Fitting a minibinder to a fungal ABM domain

How does a small helical protein grip a surface that is greasy, charged and edged with bare backbone all at once? The target is an ABM domain-containing protein from Basidiomycota. The site runs from helices bearing leucine, tryptophan, isoleucine and proline, through a loop, to a strand carrying both an acid and a base. A binder has to cover the hydrocarbon without stranding the polar groups.

The target: MVYTIIVHLKAKDLDSAEKIAWKLVDAATVYRKDKEQLGWLVHRDPKDPLKFAIVERFVNEASQKYHLENPYWLTFDPYVIPLLDGPMDLTRWEELPVPEPNQDSFEAGQKAQ

The 63-residue starting binder: NIDMAKVSVEELKMLRDKLAEAGLDNDFNTARYYIIMVKKGDKAAYKKAREARDSIRRKLGLN

Predicted starting complex, target first:
Amino acid sequence: MVYTIIVHLKAKDLDSAEKIAWKLVDAATVYRKDKEQLGWLVHRDPKDPLKFAIVERFVNEASQKYHLENPYWLTFDPYVIPLLDGPMDLTRWEELPVPEPNQDSFEAGQKAQ
Amino acid sequence: NIDMAKVSVEELKMLRDKLAEAGLDNDFNTARYYIIMVKKGDKAAYKKAREARDSIRRKLGLN
Repeated sequence: MVYTIIVHLKAKDLDSAEKIAWKLVDAATVYRKDKEQLGWLVHRDPKDPLKFAIVERFVNEASQKYHLENPYWLTFDPYVIPLLDGPMDLTRWEELPVPEPNQDSFEAGQKAQ
Repeated sequence: NIDMAKVSVEELKMLRDKLAEAGLDNDFNTARYYIIMVKKGDKAAYKKAREARDSIRRKLGLN
């Protein structure tokens, strides 16, 4: 079951926000290569330029261990944390499975041709 | 009323590791935040770092 982590963070000012945006993109280029990583996606809030969200998708809950073993955080924390308006917020989710399109309707339509 | 000499980076790191084991994600991120702010000598953060330390210790049953 796909395991999802969502992180929210807020920059302390606009200059900090631009540095955070750059560092988040750099982090994404590194973390997206982690074993069993399905997506490490970074976002800005369209209404508040200080706010960011990260969506981290793993093959399963145990897959997060490969992300935690990546030493990149040693450069991330000292760069990003001084730019923040407080601690990050983190929540954990199991991604609900979305069924494939209705195969019976699709196959029926093809047979009628 | 915070004793500025009492905020220990080493204690915050120990608490961070215990918080990871306990699955207390937001307290873990609070500890991460104050580890860095105290390491860089941000004196404005010391009072809040001590308050966070004391709150975390209570949640972990250490005091």

At the outset, the binder's second helix makes the contacts. Its Asp25 and Asn26 meet the target's strand, Tyr33 and Ile36 cover the area around target Ile81, and Arg32 pairs with target Asp77. All structures and changes in binding here are computed, not measured. Each mutant is built from the current lead and compared with it, and mutations always refer to the binder.

With Ala20→Ser/Asp25→Glu, predicted binding improves. Ser20 grazes target Gln64 and Leu68, where alanine had no steady contact, while Glu25 keeps the salt bridge to target Arg92. The first helix also engages: Val9 meets target Leu74, Leu12 meets Trp73, and Arg16 hydrogen-bonds to the backbone of Leu68. That wider footprint may explain the gain, though neither mutation can claim it alone. Both carry forward.

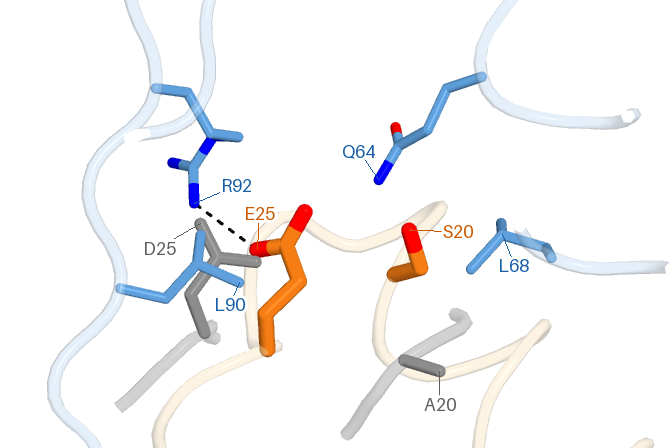
Ala20→Ser and Asp25→Glu beside target Gln64, Leu68, Leu90 and Arg92, with old side chains gray, new ones orange and target residues blue. Only one of the repeated predictions is pictured each time, with dashes for its possible hydrogen bonds; some don't hold up in repeat predictions, and the text doesn't count them.

The takeaway for Asn29→Gly/Thr30→Asn/Arg58→Lys is that modelled binding deteriorates sharply. Gly29 keeps only a faint touch on target Leu90, and Asn30 skims Pro87 where threonine sat against it. Position 58 is away from the interface. The first helix's new contacts disappear too, perhaps because a flexible glycine unsettles the neighbouring helix.

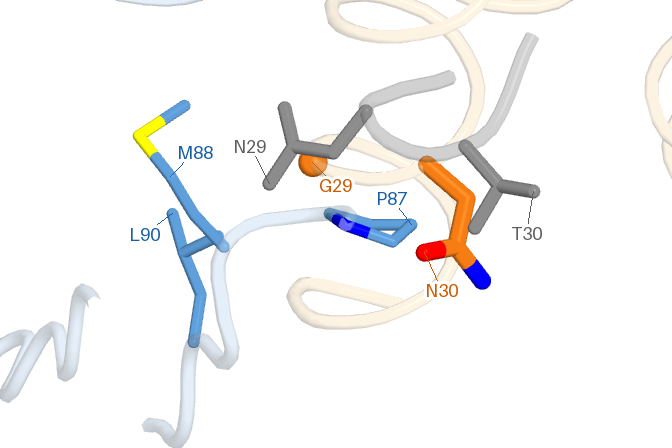
Asn29→Gly and Thr30→Asn near target Pro87, Met88 and Leu90.

Arg16→Val/Glu25→Tyr/Tyr33→Arg is predicted to bind far more loosely than the current lead. No reliable complex emerges, so only the old contacts can be read. Arg16 held target Leu68 and Trp73, and Glu25 paired with Arg92. Tyr33 lay across Ile81 and the loop, hydrogen-bonding to the backbone of Leu84 and Gly86. Any of these losses could matter.

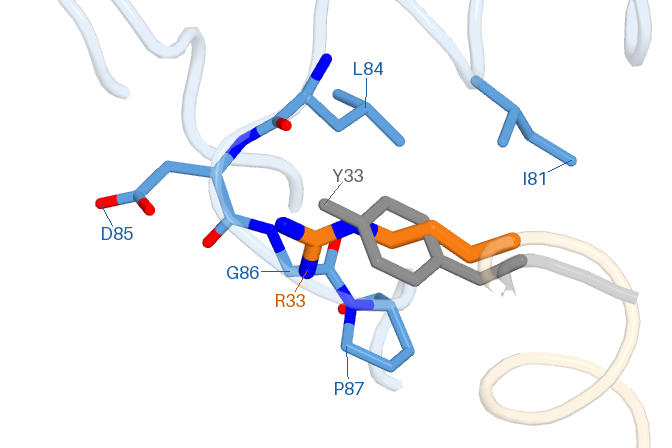
Tyr33→Arg, laid onto the earlier design's pose, with target Ile81 and the Leu84 to Pro87 loop.

In the Glu25→Gln/Tyr33→Val/Lys40→Tyr mutant, the binder's computed hold is much weaker. Again its placement is uncertain. Glutamine lacks the charge for a salt bridge with target Arg92, and valine has neither the reach nor the hydroxyl that tyrosine offered the loop. Lys40, which rested on target Pro82, is replaced as well.

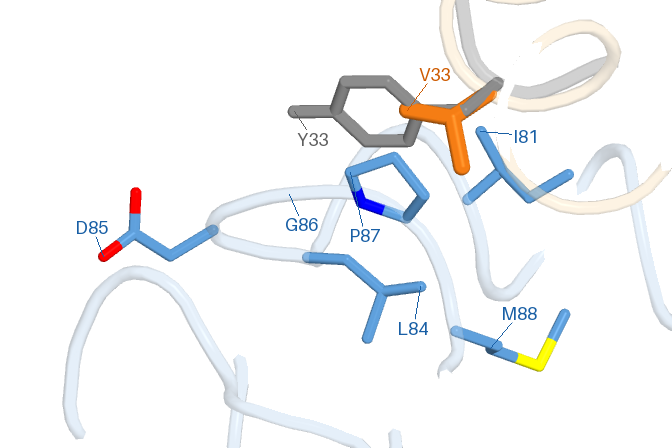
Tyr33→Val, laid onto the earlier design's pose, with target Ile81 and the Leu84 to Met88 loop.

With Val9→Asp/Glu25→Asp/Arg32→Ile, binding is predicted to improve. Ile32 gives up arginine's salt bridge to target Asp77 but lies against Asp77 and Ile81, plausibly a good use of a compact nonpolar side chain. Asp9 still meets target Leu74, and the restored Asp25 still pairs with Arg92, which now also hydrogen-bonds to binder Ser20. All three enter the lead, sharing the credit.

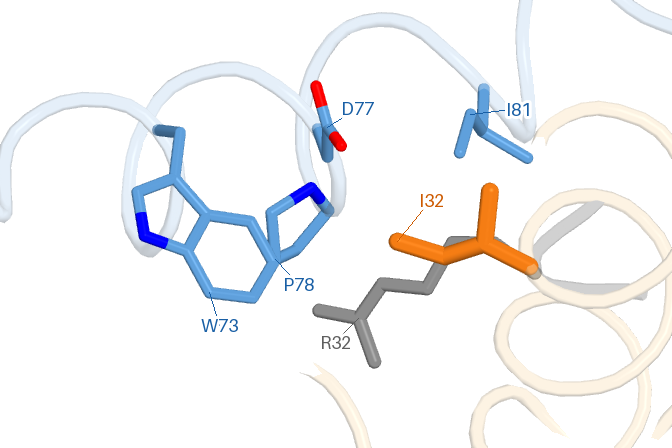
Arg32→Ile among target Trp73, Asp77, Pro78 and Ile81.

For Ala22→Ser/Met37→Lys/Tyr46→Lys, the upshot is that predicted binding holds steady. Positions 22 and 46 have no lasting target contact before or after. Lys37 lets go of target Pro82, suggesting that methionine's contact there is dispensable. The lead stays as it is.

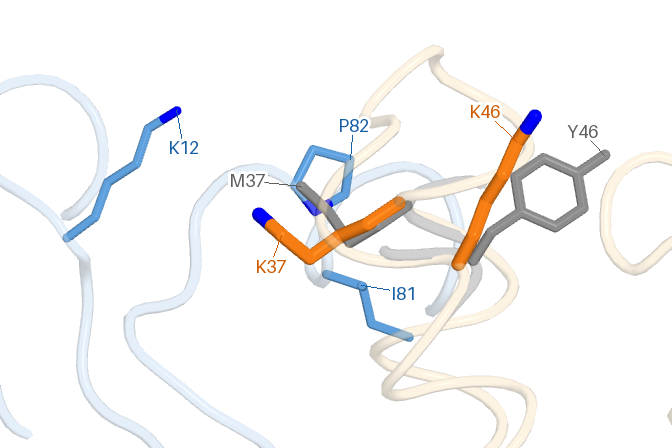
Met37→Lys and Tyr46→Lys, shown with target Lys12, Ile81 and Pro82.

Asp9→Asn/Leu12→Met/Asn26→Glu comes out far looser than the current lead in the prediction. Asn26 had hydrogen-bonded to target Asp89 and the backbone of Leu90. Glutamate instead puts a negative charge next to Asp89, and that repulsion is a likely culprit. Met12 also only brushes target Trp73, while Asn9 keeps the contact with Leu74.

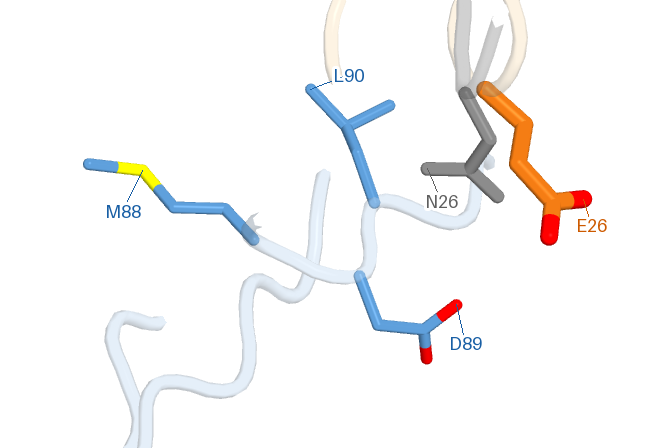
Asn26→Glu facing target Met88, Asp89 and Leu90.

In the Asp17→Thr/Asn26→Tyr/Tyr33→Lys mutant, the modelled grip is far weaker. The binder finds no dependable position. Asp17 had only grazed target Leu68, so suspicion falls on the other changes, which remove the amide that bonded to the target's strand and the ring that covered its loop.

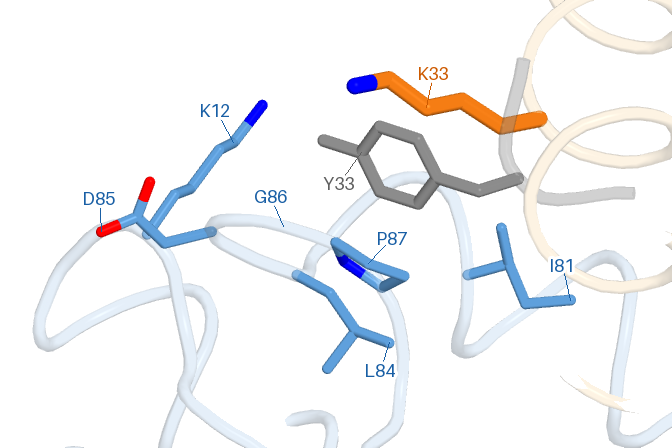
Tyr33→Lys with target Ile81 and the Leu84 to Pro87 loop.

With Asp25→Arg/Asn29→Met/Thr30→Ser, computed binding weakens. Arg25 still touches target Leu90 but, being positive, cannot pair with Arg92. Met29 lies on target Met88 and Leu90 without asparagine's hydrogen bond to the Met88 backbone, and Ser30 has little contact with Pro87. Binder Ser20, Asn26 and Tyr33 lose hydrogen bonds too, so extra nonpolar contact seems a poor trade for this polar network.

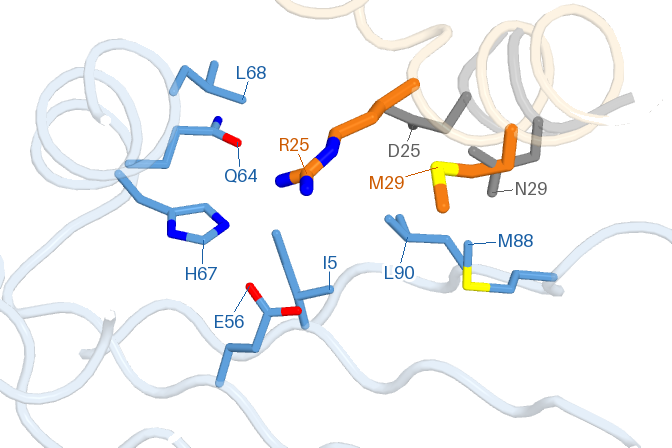
Asp25→Arg and Asn29→Met near target Gln64, Met88 and Leu90.

The result for Asp9→Asn/Tyr33→Phe/Ile36→Asp is a decline in predicted binding. Phe33 still covers the target's loop, but without a hydroxyl it cannot hydrogen-bond to the backbone, and it leaves Ile81. Asp36 loses target Pro78 and sets a charge against nonpolar Ile81 and Pro82. Either could be costly, whereas Asn9 stays on Leu74.

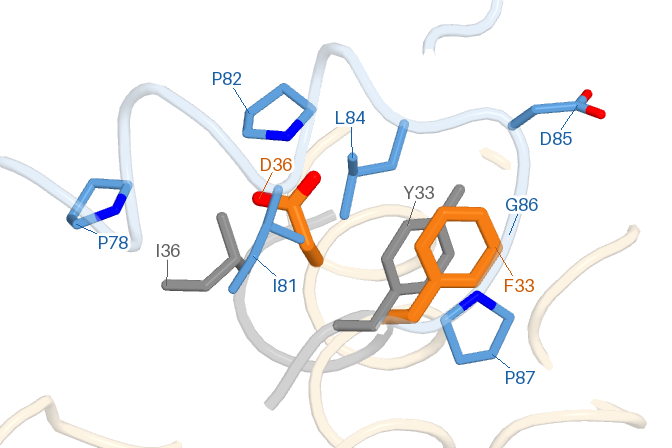
Tyr33→Phe and Ile36→Asp along target Pro78, Ile81, Pro82 and the Leu84 to Pro87 loop.

Leu12→Ile/Asn26→Tyr/Met37→Ser is expected to bind much more loosely than the current lead. There is no trustworthy complex to inspect. Leu12 had rested on target Trp73 and Met37 on Pro82, a contact that was lost earlier without apparent cost. Tyr33 is intact this time, which makes the bulky replacement of Asn26 a stronger suspect, though Ile12 may contribute.

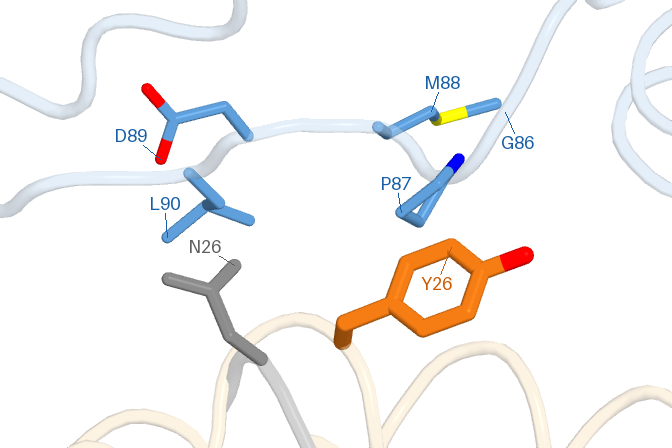
Asn26→Tyr beside the target's Gly86 to Leu90 stretch.

In the Leu19→Ala/Ala22→Ser/Met37→Lys mutant, the predicted hold is stronger. Positions 19 and 22 make no steady target contact, and Lys37 merely skims target Ile81, Pro82 and Leu84. Elsewhere, binder Ser20 gains a hydrogen bond to Gln64 and Lys40 reaches Pro78. Ser22 and Lys37 also appeared in the neutral mutant, so the difference lies in adding Ala19 or keeping Tyr46. The mutated residues' own contacts don't explain it. This becomes the current lead.

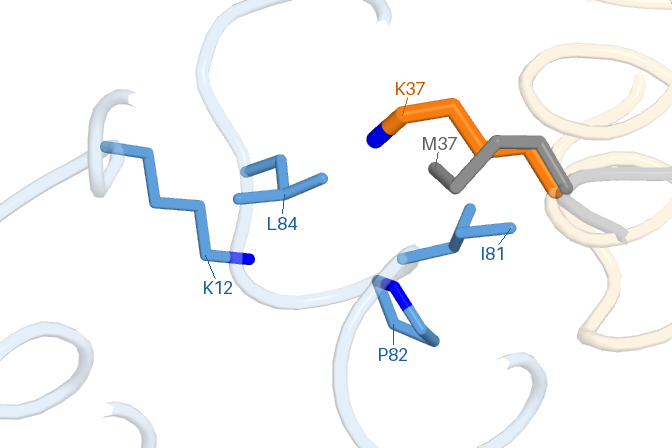
Met37→Lys near target Ile81, Pro82 and Leu84.

With Asp25→Glu/Asn26→Tyr/Lys37→Ala, modelled binding weakens greatly. Glu25 keeps the salt bridge to target Arg92, as in an earlier lead, and Ala37 gives up only faint contacts. Tyr26 leans on target Met88 and Asp89 without asparagine's hydrogen bonds, the likeliest source of trouble. Binder Ser20 also loses Arg92, and Lys40 loses Pro78.

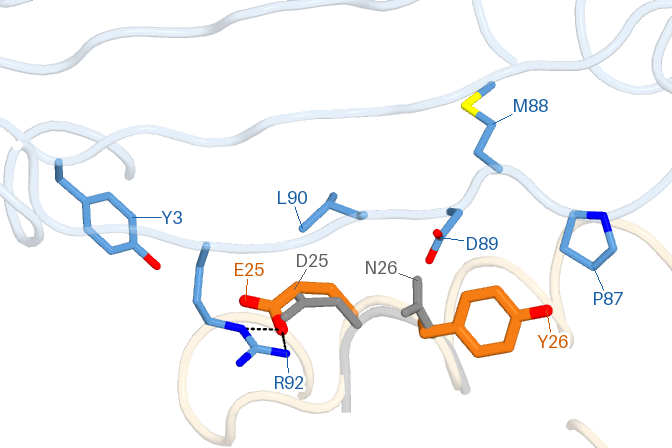
Asn26→Tyr and Asp25→Glu with target Met88, Asp89, Leu90 and Arg92.

The verdict on Lys13→Arg/Arg16→Tyr/Ile32→Leu is that computed binding deteriorates. Arg13 leaves target Trp73 and takes over the backbone bond to Leu68. Tyr16 hydrogen-bonds to target Gln64 and Arg92, while binder Ser20 loses those same partners. Leu32 keeps Ile81 but not Asp77. The new bonds seem only to replace old ones, and Trp73 loses its cover from positions 12, 13 and 16.

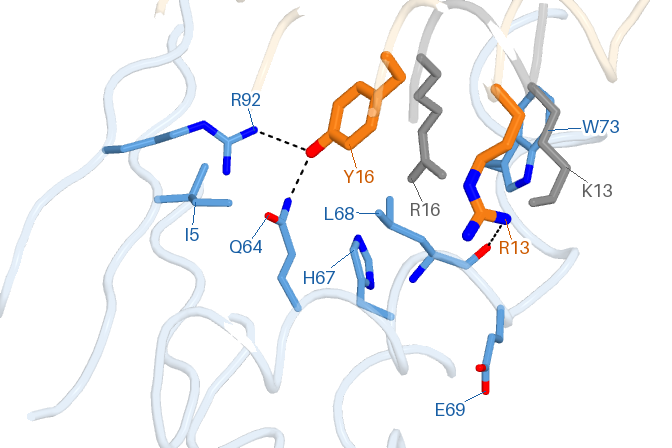
Arg16→Tyr and Lys13→Arg around target Gln64, Leu68, Trp73 and Arg92.

Arg16→Ile/Asp25→Tyr/Asn29→Tyr is predicted to be far looser than the current lead. Ile16 keeps target Trp73 but releases Leu68. Tyr25 hydrogen-bonds to target Tyr3 and Gln64 but forfeits the Arg92 salt bridge, and Tyr29 covers Met88 and Leu90 without the backbone bond. Binder Ile32 loses its contacts, hinting that the large rings shift the helix.

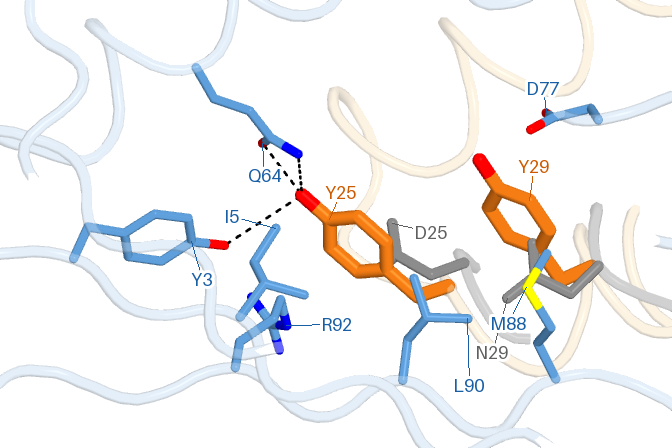
Asp25→Tyr and Asn29→Tyr among target Tyr3, Gln64, Met88, Leu90 and Arg92.

In the Asn29→Val/Ile32→Gly mutant, the computed grip is weaker. Val29 touches target Pro87 and Met88, but its side chain cannot hydrogen-bond. Gly32 leaves Asp77 and hardly reaches Ile81. Binder Ile36 shifts from target Pro78 and Pro82 toward Asp77, perhaps into the vacated space. Both substitutions are also less favorable to a helix's packing or shape than they might look, especially glycine.

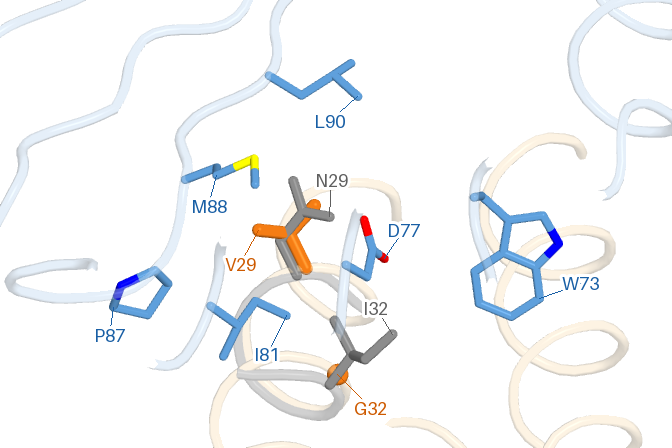
Asn29→Val and Ile32→Gly with target Asp77, Ile81, Pro87 and Met88.

With Asn29→Leu/Tyr33→Leu/Ile36→Val, predicted binding weakens. Leu29 stays on target Met88 without bonding to its backbone. Leu33 reaches only Gly86 and Pro87, and the shorter Val36 loses Pro78. Hydrocarbon alone apparently cannot stand in for the amide and hydroxyl along this loop.

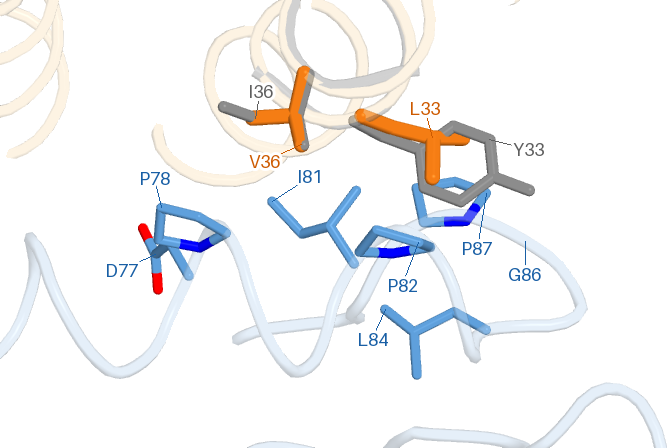
Tyr33→Leu and Ile36→Val against target Pro78, Ile81, Pro82, Gly86 and Pro87.

The best design overall is the lead that came from Leu19→Ala/Ala22→Ser/Met37→Lys. It also carries Val9→Asp, Ala20→Ser and Arg32→Ile, with position 25 back at aspartate. It is predicted to bind far better than the starting binder, with a confidently modelled interface.

The final sequence: NIDMAKVSDEELKMLRDKASESGLDNDFNTAIYYIIKVKKGDKAAYKKAREARDSIRRKLGLN

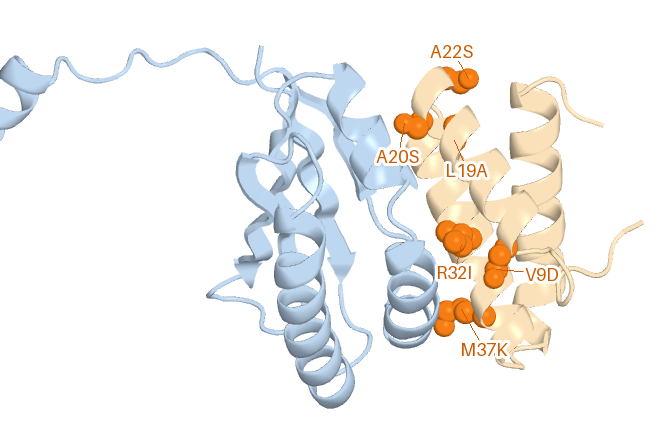
The whole final complex, with the target pale blue, the binder pale orange and side chains that differ from the start as orange spheres.

So what does this target want? Mutations always came in groups, so the lessons are inferences. Along the target's strand and loop, the predictions favor precise polar partners on the binder's second helix: aspartate or glutamate at 25 for Arg92, asparagine at 26 for Asp89 and the Leu90 backbone, and asparagine at 29 for the Met88 backbone. Tyrosine at 33 supplies both a ring for Ile81 and Pro87 and a hydroxyl for the loop backbone. Every mutant that replaced Asn26, Asn29 or Tyr33 fared worse.

Over the target's helices, the predictions favor close-fitting hydrocarbon, with isoleucines at binder positions 32 and 36 around Ile81. Thr30 and Lys40 cover nearby prolines. The binder's first helix extends the interface, with Leu12, Lys13 and Arg16 on target Trp73, Arg16 bonded to the Leu68 backbone, and a small Ser20 bonded to Gln64 and Arg92. Position 37 appears more forgiving.

The predictions disfavor like charges facing target Asp89 or Arg92, an acid at binder position 36, glycine in the second helix's binding face, and large rings or greasy side chains in place of the small polar residues at 25, 26 and 29.